User: A tryptophan sits just past a cysteine-rich, acidic stretch of loop in this histidine kinase from Deinococcus. How does a 68-residue minibinder meet that site?

Target: MTFDTLDLRWESWEGEEDTVLVLVNGTPLVELVRRWEDVAAQATGERSLAGSYAGLPARFAAEIQTAWLGGSGGRVTLLGCECGEPGCWPLLARIEMDEQAVRWLDFQQPYREEKEADPLNPQRPPTPYWSYEGFGPFVFERAAYTQAVRSLGRASTDS

Starting binder: RRSVRSVELKLEDGDVEYYRLEFDDGRTVDFRIRYDDDGRVIEVRLYDFPYQREFAEFFREFRRLLRR

Structure prediction before any mutation:
Amino acid sequence: MTFDTLDLRWESWEGEEDTVLVLVNGTPLVELVRRWEDVAAQATGERSLAGSYAGLPARFAAEIQTAWLGGSGGRVTLLGCECGEPGCWPLLARIEMDEQAVRWLDFQQPYREEKEADPLNPQRPPTPYWSYEGFGPFVFERAAYTQAVRSLGRASTDS
Amino acid sequence: RRSVRSVELKLEDGDVEYYRLEFDDGRTVDFRIRYDDDGRVIEVRLYDFPYQREFAEFFREFRRLLRR
Repeated sequence: MTFDTLDLRWESWEGEEDTVLVLVNGTPLVELVRRWEDVAAQATGERSLAGSYAGLPARFAAEIQTAWLGGSGGRVTLLGCECGEPGCWPLLARIEMDEQAVRWLDFQQPYREEKEADPLNPQRPPTPYWSYEGFGPFVFERAAYTQAVRSLGRASTDS
Repeated sequence: RRSVRSVELKLEDGDVEYYRLEFDDGRTVDFRIRYDDDGRVIEVRLYDFPYQREFAEFFREFRRLLRR
């Protein structure tokens, strides 16, 4: 089996909190998902929304250690909004683990799949749907994945 | 480029606040903020995203006013 590579590091911003840079096979995850979303976003007249993510901010470092290593039944946030609040525009994925591999799969932009009504305007038309079928899965070697995620905790103290 | 005309708290429900942001062209963005027990923002959710980058610019400043 051929594994994808994961590199994680803190990325600094002028006047802003550090955010996680996520590299899959040497390419930023933000760029990979931007390329994927660009087709759907253009078809729905929403091209400016494609790839509008940032890495999770440093204040979520402990949550990353728990959520990205824990293998939950639900989806986990991998990228957040450019505004600095991840829940504003999140990219979600399911993380599945076995003895040899960690998989990122079932990617979702919930505001382009979720049908939650706006409490302030319940008659708002449904948002367009964006499919992530075929985006990923990304499959990482178990030990390398664990080391990459744990390195975020160590790297923050070396600054 | 749209300028912000107003932001208004429309509804509170426990640790969740619901806001309406209005731009000077009359377009609106509804969003909610959830706080933890210490008053820190732990979630922001938008219900209309045609102005995602403009919202991000607005919110970077707005969140500084929400310190708790």

Expert: The binder's first helix lies against the target's Glu82 to Trp89, while its strands face the target's Glu116 to Leu120. Every structure here is a model, and every verdict on binding comes from computation, not measurement.

User: What happens with L11E and R53F?

Expert: Predicted affinity falls sharply. The binder's Leu11 only grazes the target's Leu120, but its Arg53 forms a salt bridge with the target's Glu82, which phenylalanine cannot do. The variant has no reliable pose, so the cause is uncertain.

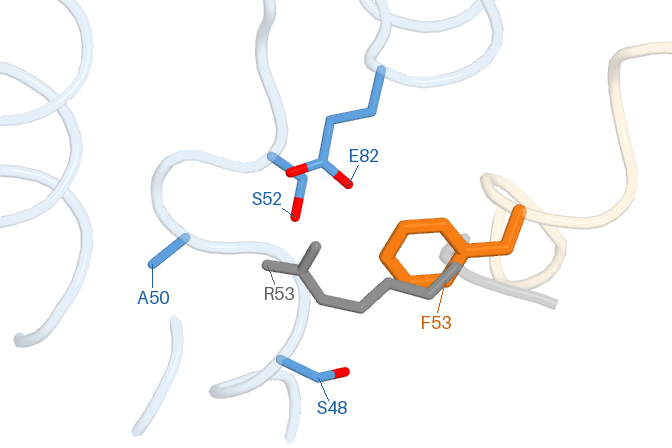
R53F near the target's Ser48, Ser52 and Glu82, with the old side chain gray, the new one orange and target residues blue. These views use one predicted model apiece and draw its polar contacts as dashes; the text goes by what most predictions agree on, which may be fewer bonds.

User: And R53E with F55M?

Expert: The pair underperforms in silico. Glutamate could be repelled by the target's Glu82, and methionine removes a ring that rests on the target's Cys88. Without a trustworthy pose, both explanations are inferences.

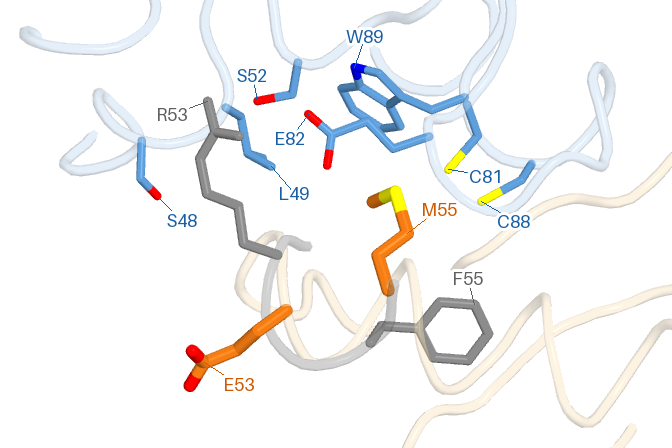
F55M and R53E beside the target's Glu82, Cys88 and Trp89.

User: What about Y47H and Q52T?

Expert: Computed binding goes down, and the placement becomes uncertain. The binder's loop residue Tyr47 hydrogen-bonds to the target's Glu116 and lies against Asp118 and Pro119. Its helix residue Gln52 touches the target's Leu49 and Trp89. The shorter replacements may not reach.

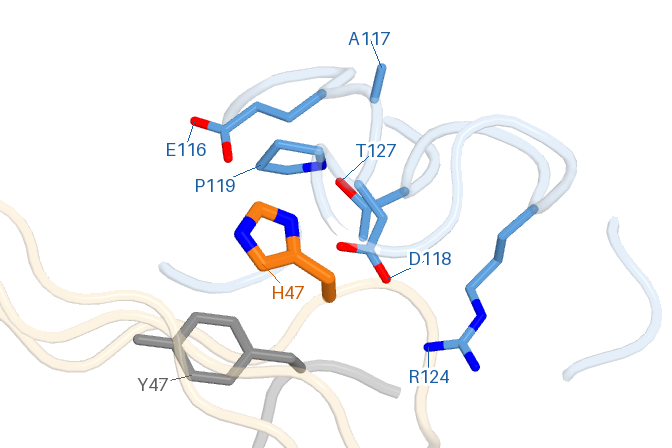
Y47H with the target's Glu116, Asp118 and Pro119.

User: How do Y19I and R20Q fare on the second strand?

Expert: Predicted affinity is much lower, with no dependable pose. The binder's Tyr19 only brushes the target's Leu120, while its Arg20 hydrogen-bonds to that leucine's backbone. Glutamine may be too short to keep the bond.

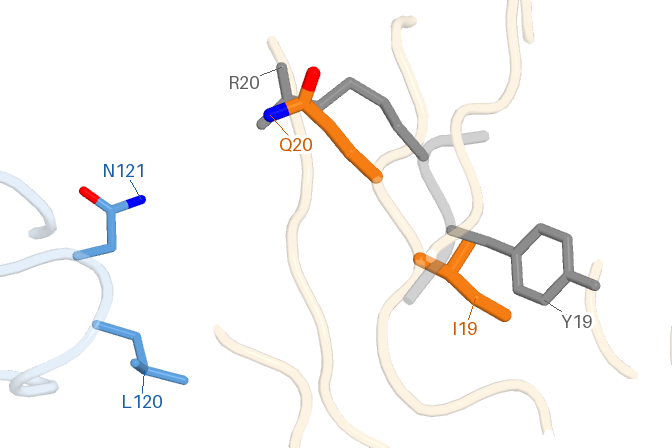
R20Q and Y19I near the target's Leu120 and Asn121.

User: Suppose the round combines Y18L and Y47I.

Expert: That underperforms badly in silico and leaves the docking unresolved. Both binder tyrosines rest against the target's Pro119, and aromatic rings often suit proline. Aliphatic side chains give that up, and isoleucine cannot hydrogen-bond to the target's Glu116.

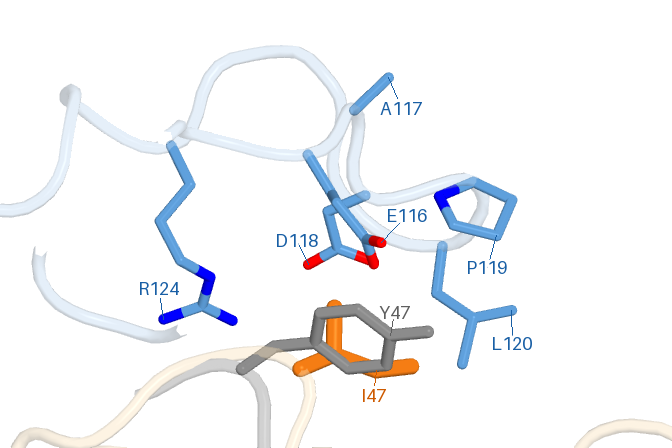
Y47I beside the target's Glu116, Pro119 and Leu120.

User: What do D48N and R53K do?

Expert: Computed binding is about unchanged, so the starting design remains the current lead. The binder's Asn48 touches the target's Arg124 as aspartate does, though its Tyr47 loses a backbone hydrogen bond there. Lysine hardly reaches the target's Glu82, suggesting that positive charge may count for more than the exact salt bridge.

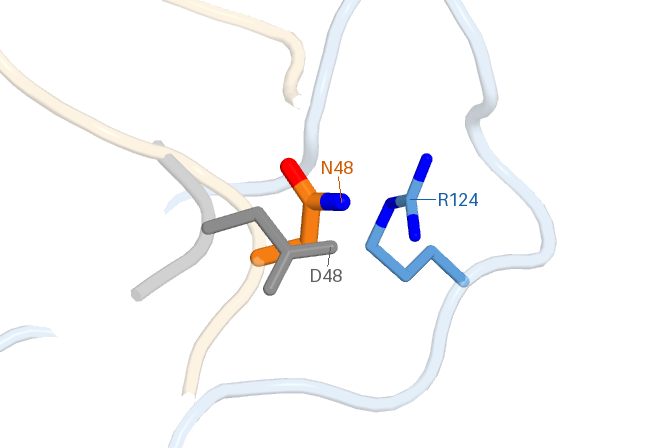
D48N next to the target's Arg124.

User: What about K10V with F49T?

Expert: Predicted affinity rises, and this becomes the current lead. The binder's Val10 keeps lysine's contact with the target's Leu120. In the binder's loop, Phe49 leans on the target's Trp89 and Tyr111, whereas Thr49 hydrogen-bonds to the target's Glu46 and Arg112. A small polar group may suit those charged neighbors, but neither mutation is isolated. The binder's Val44 also gains a backbone hydrogen bond to the target's Gly87.

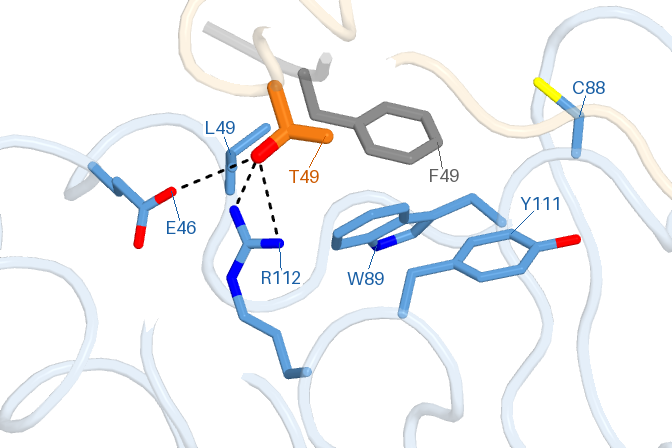
F49T among the target's Glu46, Trp89, Tyr111 and Arg112.

User: On that background, how do V44T and R53Y perform?

Expert: Computed binding drops steeply, and no convincing pose emerges. Threonine adds polarity where the binder's Val44 meets the target's Cys88. Tyrosine removes the charge of the binder's Arg53, which in the current lead bonds to the target's Ser48, Ser52 and Glu82.

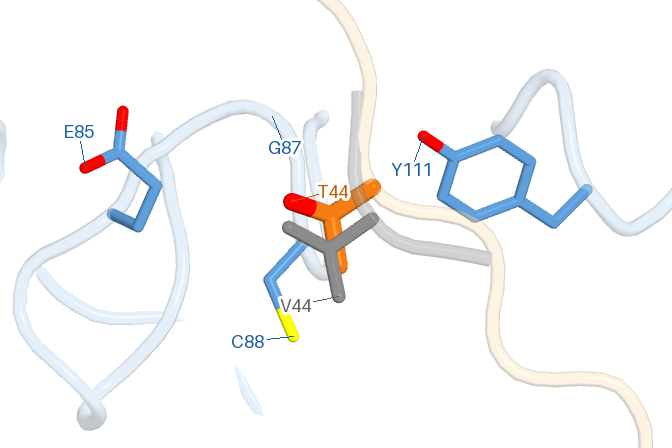
V44T, laid onto the earlier design's pose, near the target's Gly87 and Cys88.

User: And Y19V with Y47M?

Expert: Predicted affinity is far lower, with the binder's position unsettled. Methionine offers neither a ring for the target's Pro119 nor a hydroxyl for its Glu116. The binder's Tyr19 makes little contact, though valine could affect the fold.

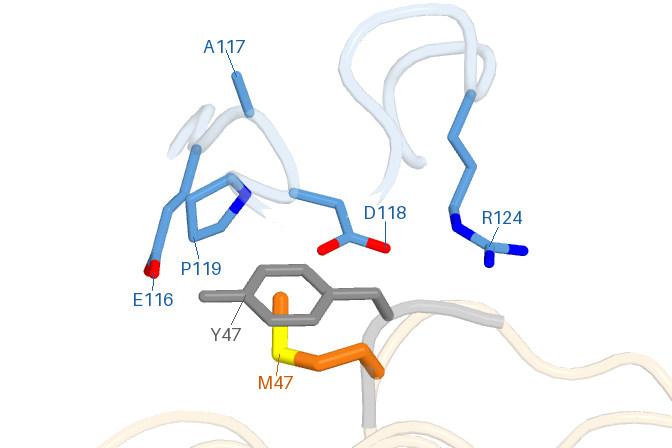
Y47M, laid onto the earlier design's pose, by the target's Glu116 and Pro119.

User: What follows from T49S and R63Y?

Expert: A large fall in predicted affinity, without a credible pose. Serine keeps the hydroxyl but loses a methyl group near the target's Arg112. The binder's Arg63 hydrogen-bonds to the backbone of the target's Cys83, which may outweigh sitting near the like-charged target residue Arg59.

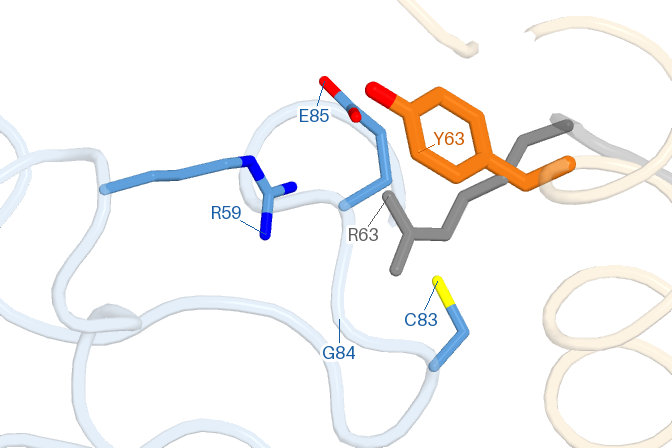
R63Y near the target's Arg59, Cys83 and Gly84.

User: How about E43S and R60W?

Expert: They underperform heavily in silico, and the docking is unclear. The binder's Glu43 scarcely meets the target. Its Arg60 hydrogen-bonds to the backbone of the target's Glu82 and touches Cys83, where a bulky, uncharged ring may fit poorly.

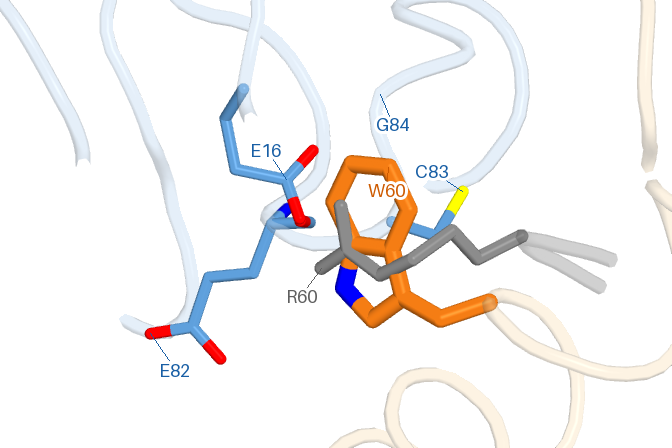
R60W beside the target's Glu16, Glu82 and Cys83.

User: And R32M with Q52D?

Expert: Computed binding goes far down, with no reliable placement. Methionine cannot keep the salt bridge from the binder's Arg32 to the target's Glu116. Aspartate would put a charge against the target's hydrophobic Leu49 and Trp89.

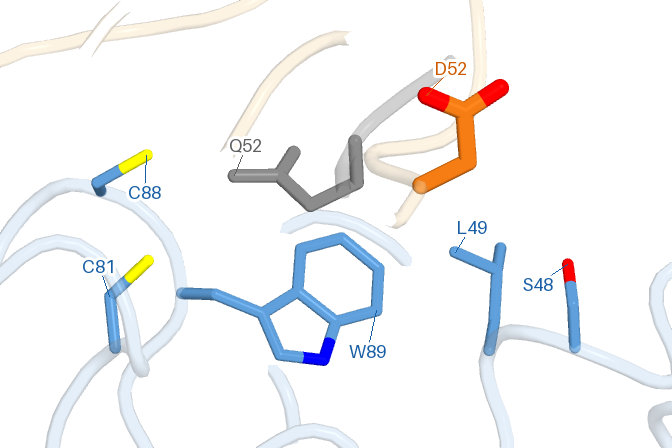
Q52D near the target's Leu49 and Trp89.

User: What do two lysines do, Y18K and R60K?

Expert: Predicted affinity falls a long way, and the pose is lost. The binder gives up a ring against the target's Pro119 and Leu120. At binder position 60, lysine preserves the charge but may miss arginine's bond to the backbone of the target's Glu82.

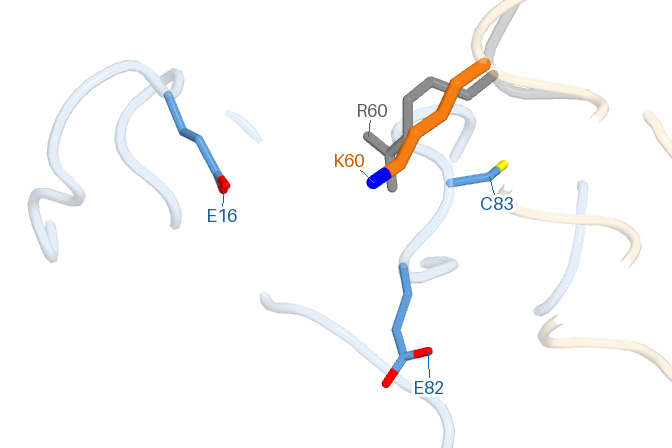
R60K with the target's Glu16, Glu82 and Cys83.

User: What about V44L and A56D?

Expert: This variant greatly underperforms in silico and cannot be placed with confidence. Leucine may crowd the target's Gly87 and Cys88. The binder's Ala56 touches the target's Cys83, so aspartate would bring negative charge to an already acidic loop.

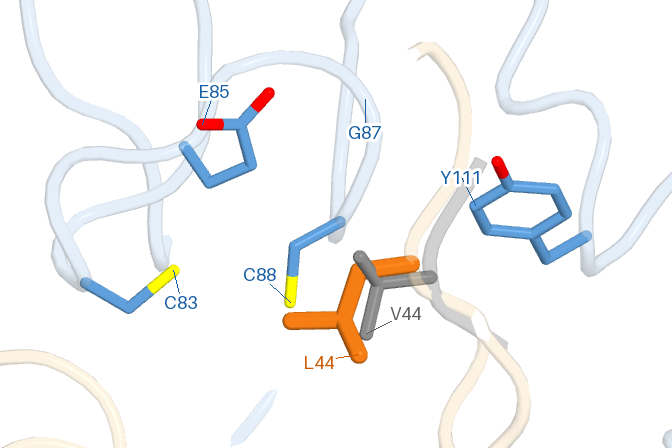
V44L beside the target's Gly87, Cys88 and Tyr111.

User: And T28E with A56Q?

Expert: Computed binding goes up markedly, making this the current lead. The binder's Gln56 reaches the target's Cys81, whereas alanine touches Cys83. Its Glu28 makes no lasting contact, and threonine there only skims the target's Arg124. A longer, neutral side chain at 56 plausibly fills space, though the mutations are not separated. Elsewhere, the binder's Arg45 gains a hydrogen bond to the backbone of the target's Glu114, while its Thr49 loses both hydrogen bonds and meets the target's Pro128.

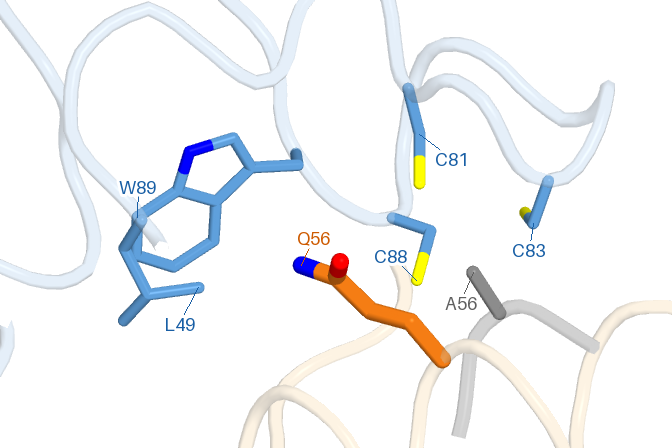
A56Q among the target's Cys81, Cys83 and Trp89.

User: From there, what do R32E and F55Y do?

Expert: Predicted affinity is much lower, and no firm pose appears. Glutamate would turn a salt bridge with the target's Glu116 into repulsion. Tyrosine adds a hydroxyl that may lack room or a partner beside the target's Cys88.

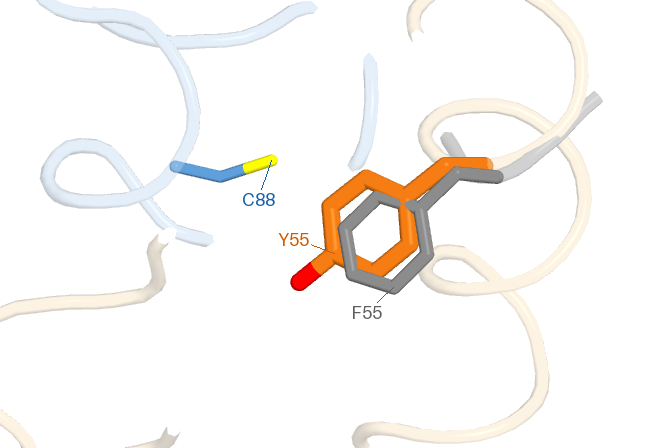
F55Y next to the target's Cys88.

User: How do Y47Q and Q52L compare?

Expert: They underperform severely in silico, leaving the arrangement uncertain. Glutamine can hydrogen-bond but has no ring for the target's Pro119. Leucine looks compatible with the target's Leu49 and Trp89, but any benefit could be masked by the mutation at 47.

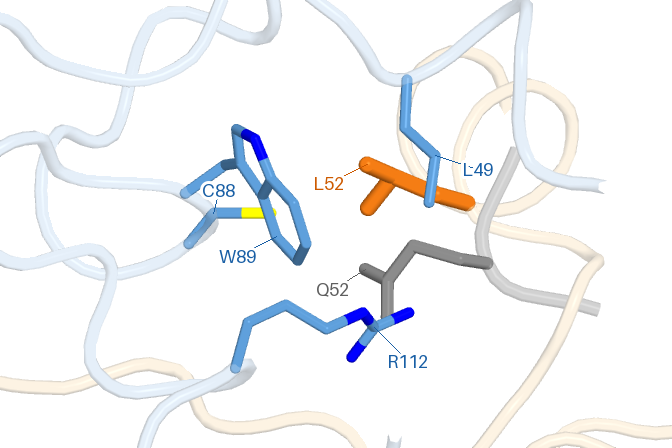
Q52L near the target's Leu49, Cys88 and Trp89.

User: What about T49R and R53Q?

Expert: Computed binding falls sharply. The binder's Arg49 keeps threonine's contact with the target's Pro128 but loses the one with Glu46. Its Gln53 hydrogen-bonds to the target's Ser48, giving up arginine's links to Ser52 and Glu82. The missing charge at 53 may contribute.

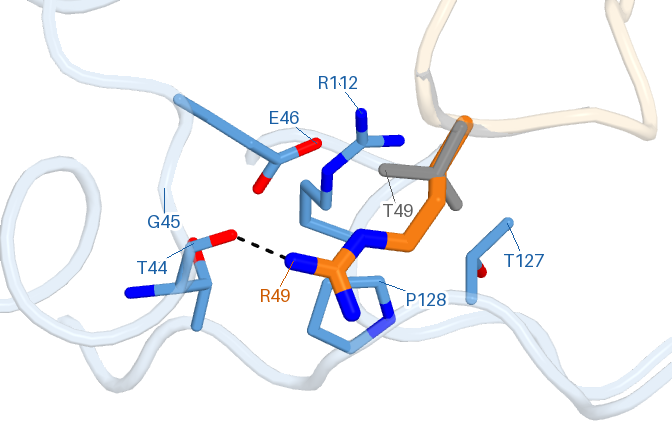
T49R near the target's Glu46, Arg112 and Pro128.

User: And R53L with R63Y?

Expert: Predicted affinity is far lower. The binder's Leu53 still touches the target's Ser48 and Leu49 but cannot bond to Ser52 or Glu82. Its Tyr63 loses the hydrogen bond to the target's Cys83 backbone and just grazes Glu85. A new salt bridge from the binder's Arg60 to the target's Glu16 apparently does not compensate.

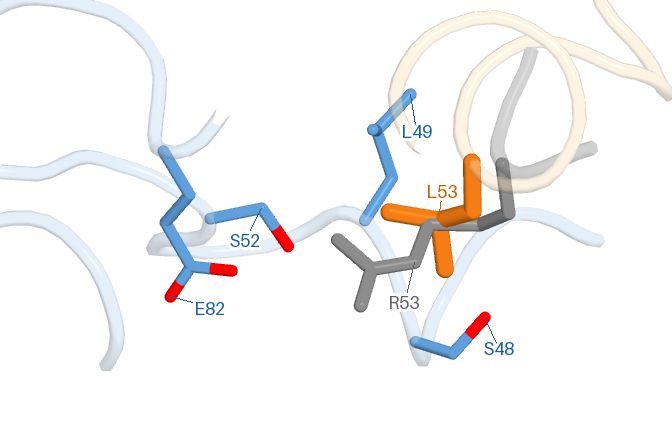
R53L with the target's Ser48, Leu49, Ser52 and Glu82.

User: Which design is best overall?

Expert: The one carrying K10V, F49T, T28E and A56Q. It far outperforms the start in silico, with a confidently modelled interface.

Final binder: RRSVRSVELVLEDGDVEYYRLEFDDGREVDFRIRYDDDGRVIEVRLYDTPYQREFQEFFREFRRLLRR

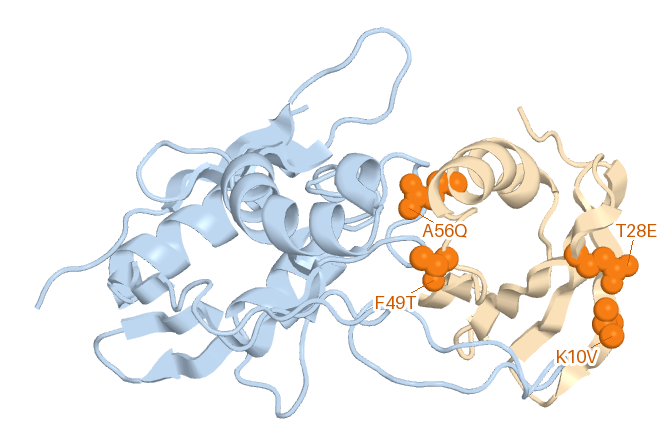
The final complex, with the target pale blue, the binder pale orange and side chains that differ from the start as orange spheres.

User: So what does this target want from a binder?

Expert: The predictions favor positive side chains facing its acidic loops: binder arginines 32 and 45 at the target's Glu116, and 53, 60 and 63 along the target's Glu82 to Gly84. Lysine appears tolerable at 53. They also favor binder tyrosines 18 and 47 around the target's Pro119, with binder Arg20 bonding to the target's Leu120 backbone and Val10 against that leucine.

The binder's Val44 and Phe55 supply nonpolar contact with the target's Cys88. Neutral polar side chains suit binder positions 49, 52 and 56: threonine by the target's Glu46 and Pro128, and glutamines by its Trp89 and Cys81.

The predictions disfavor acids at binder positions 32, 52, 53 and 56, uncharged replacements for the interface arginines, and any tested substitute for Tyr47. Because every mutation comes paired with another, these preferences remain inferences.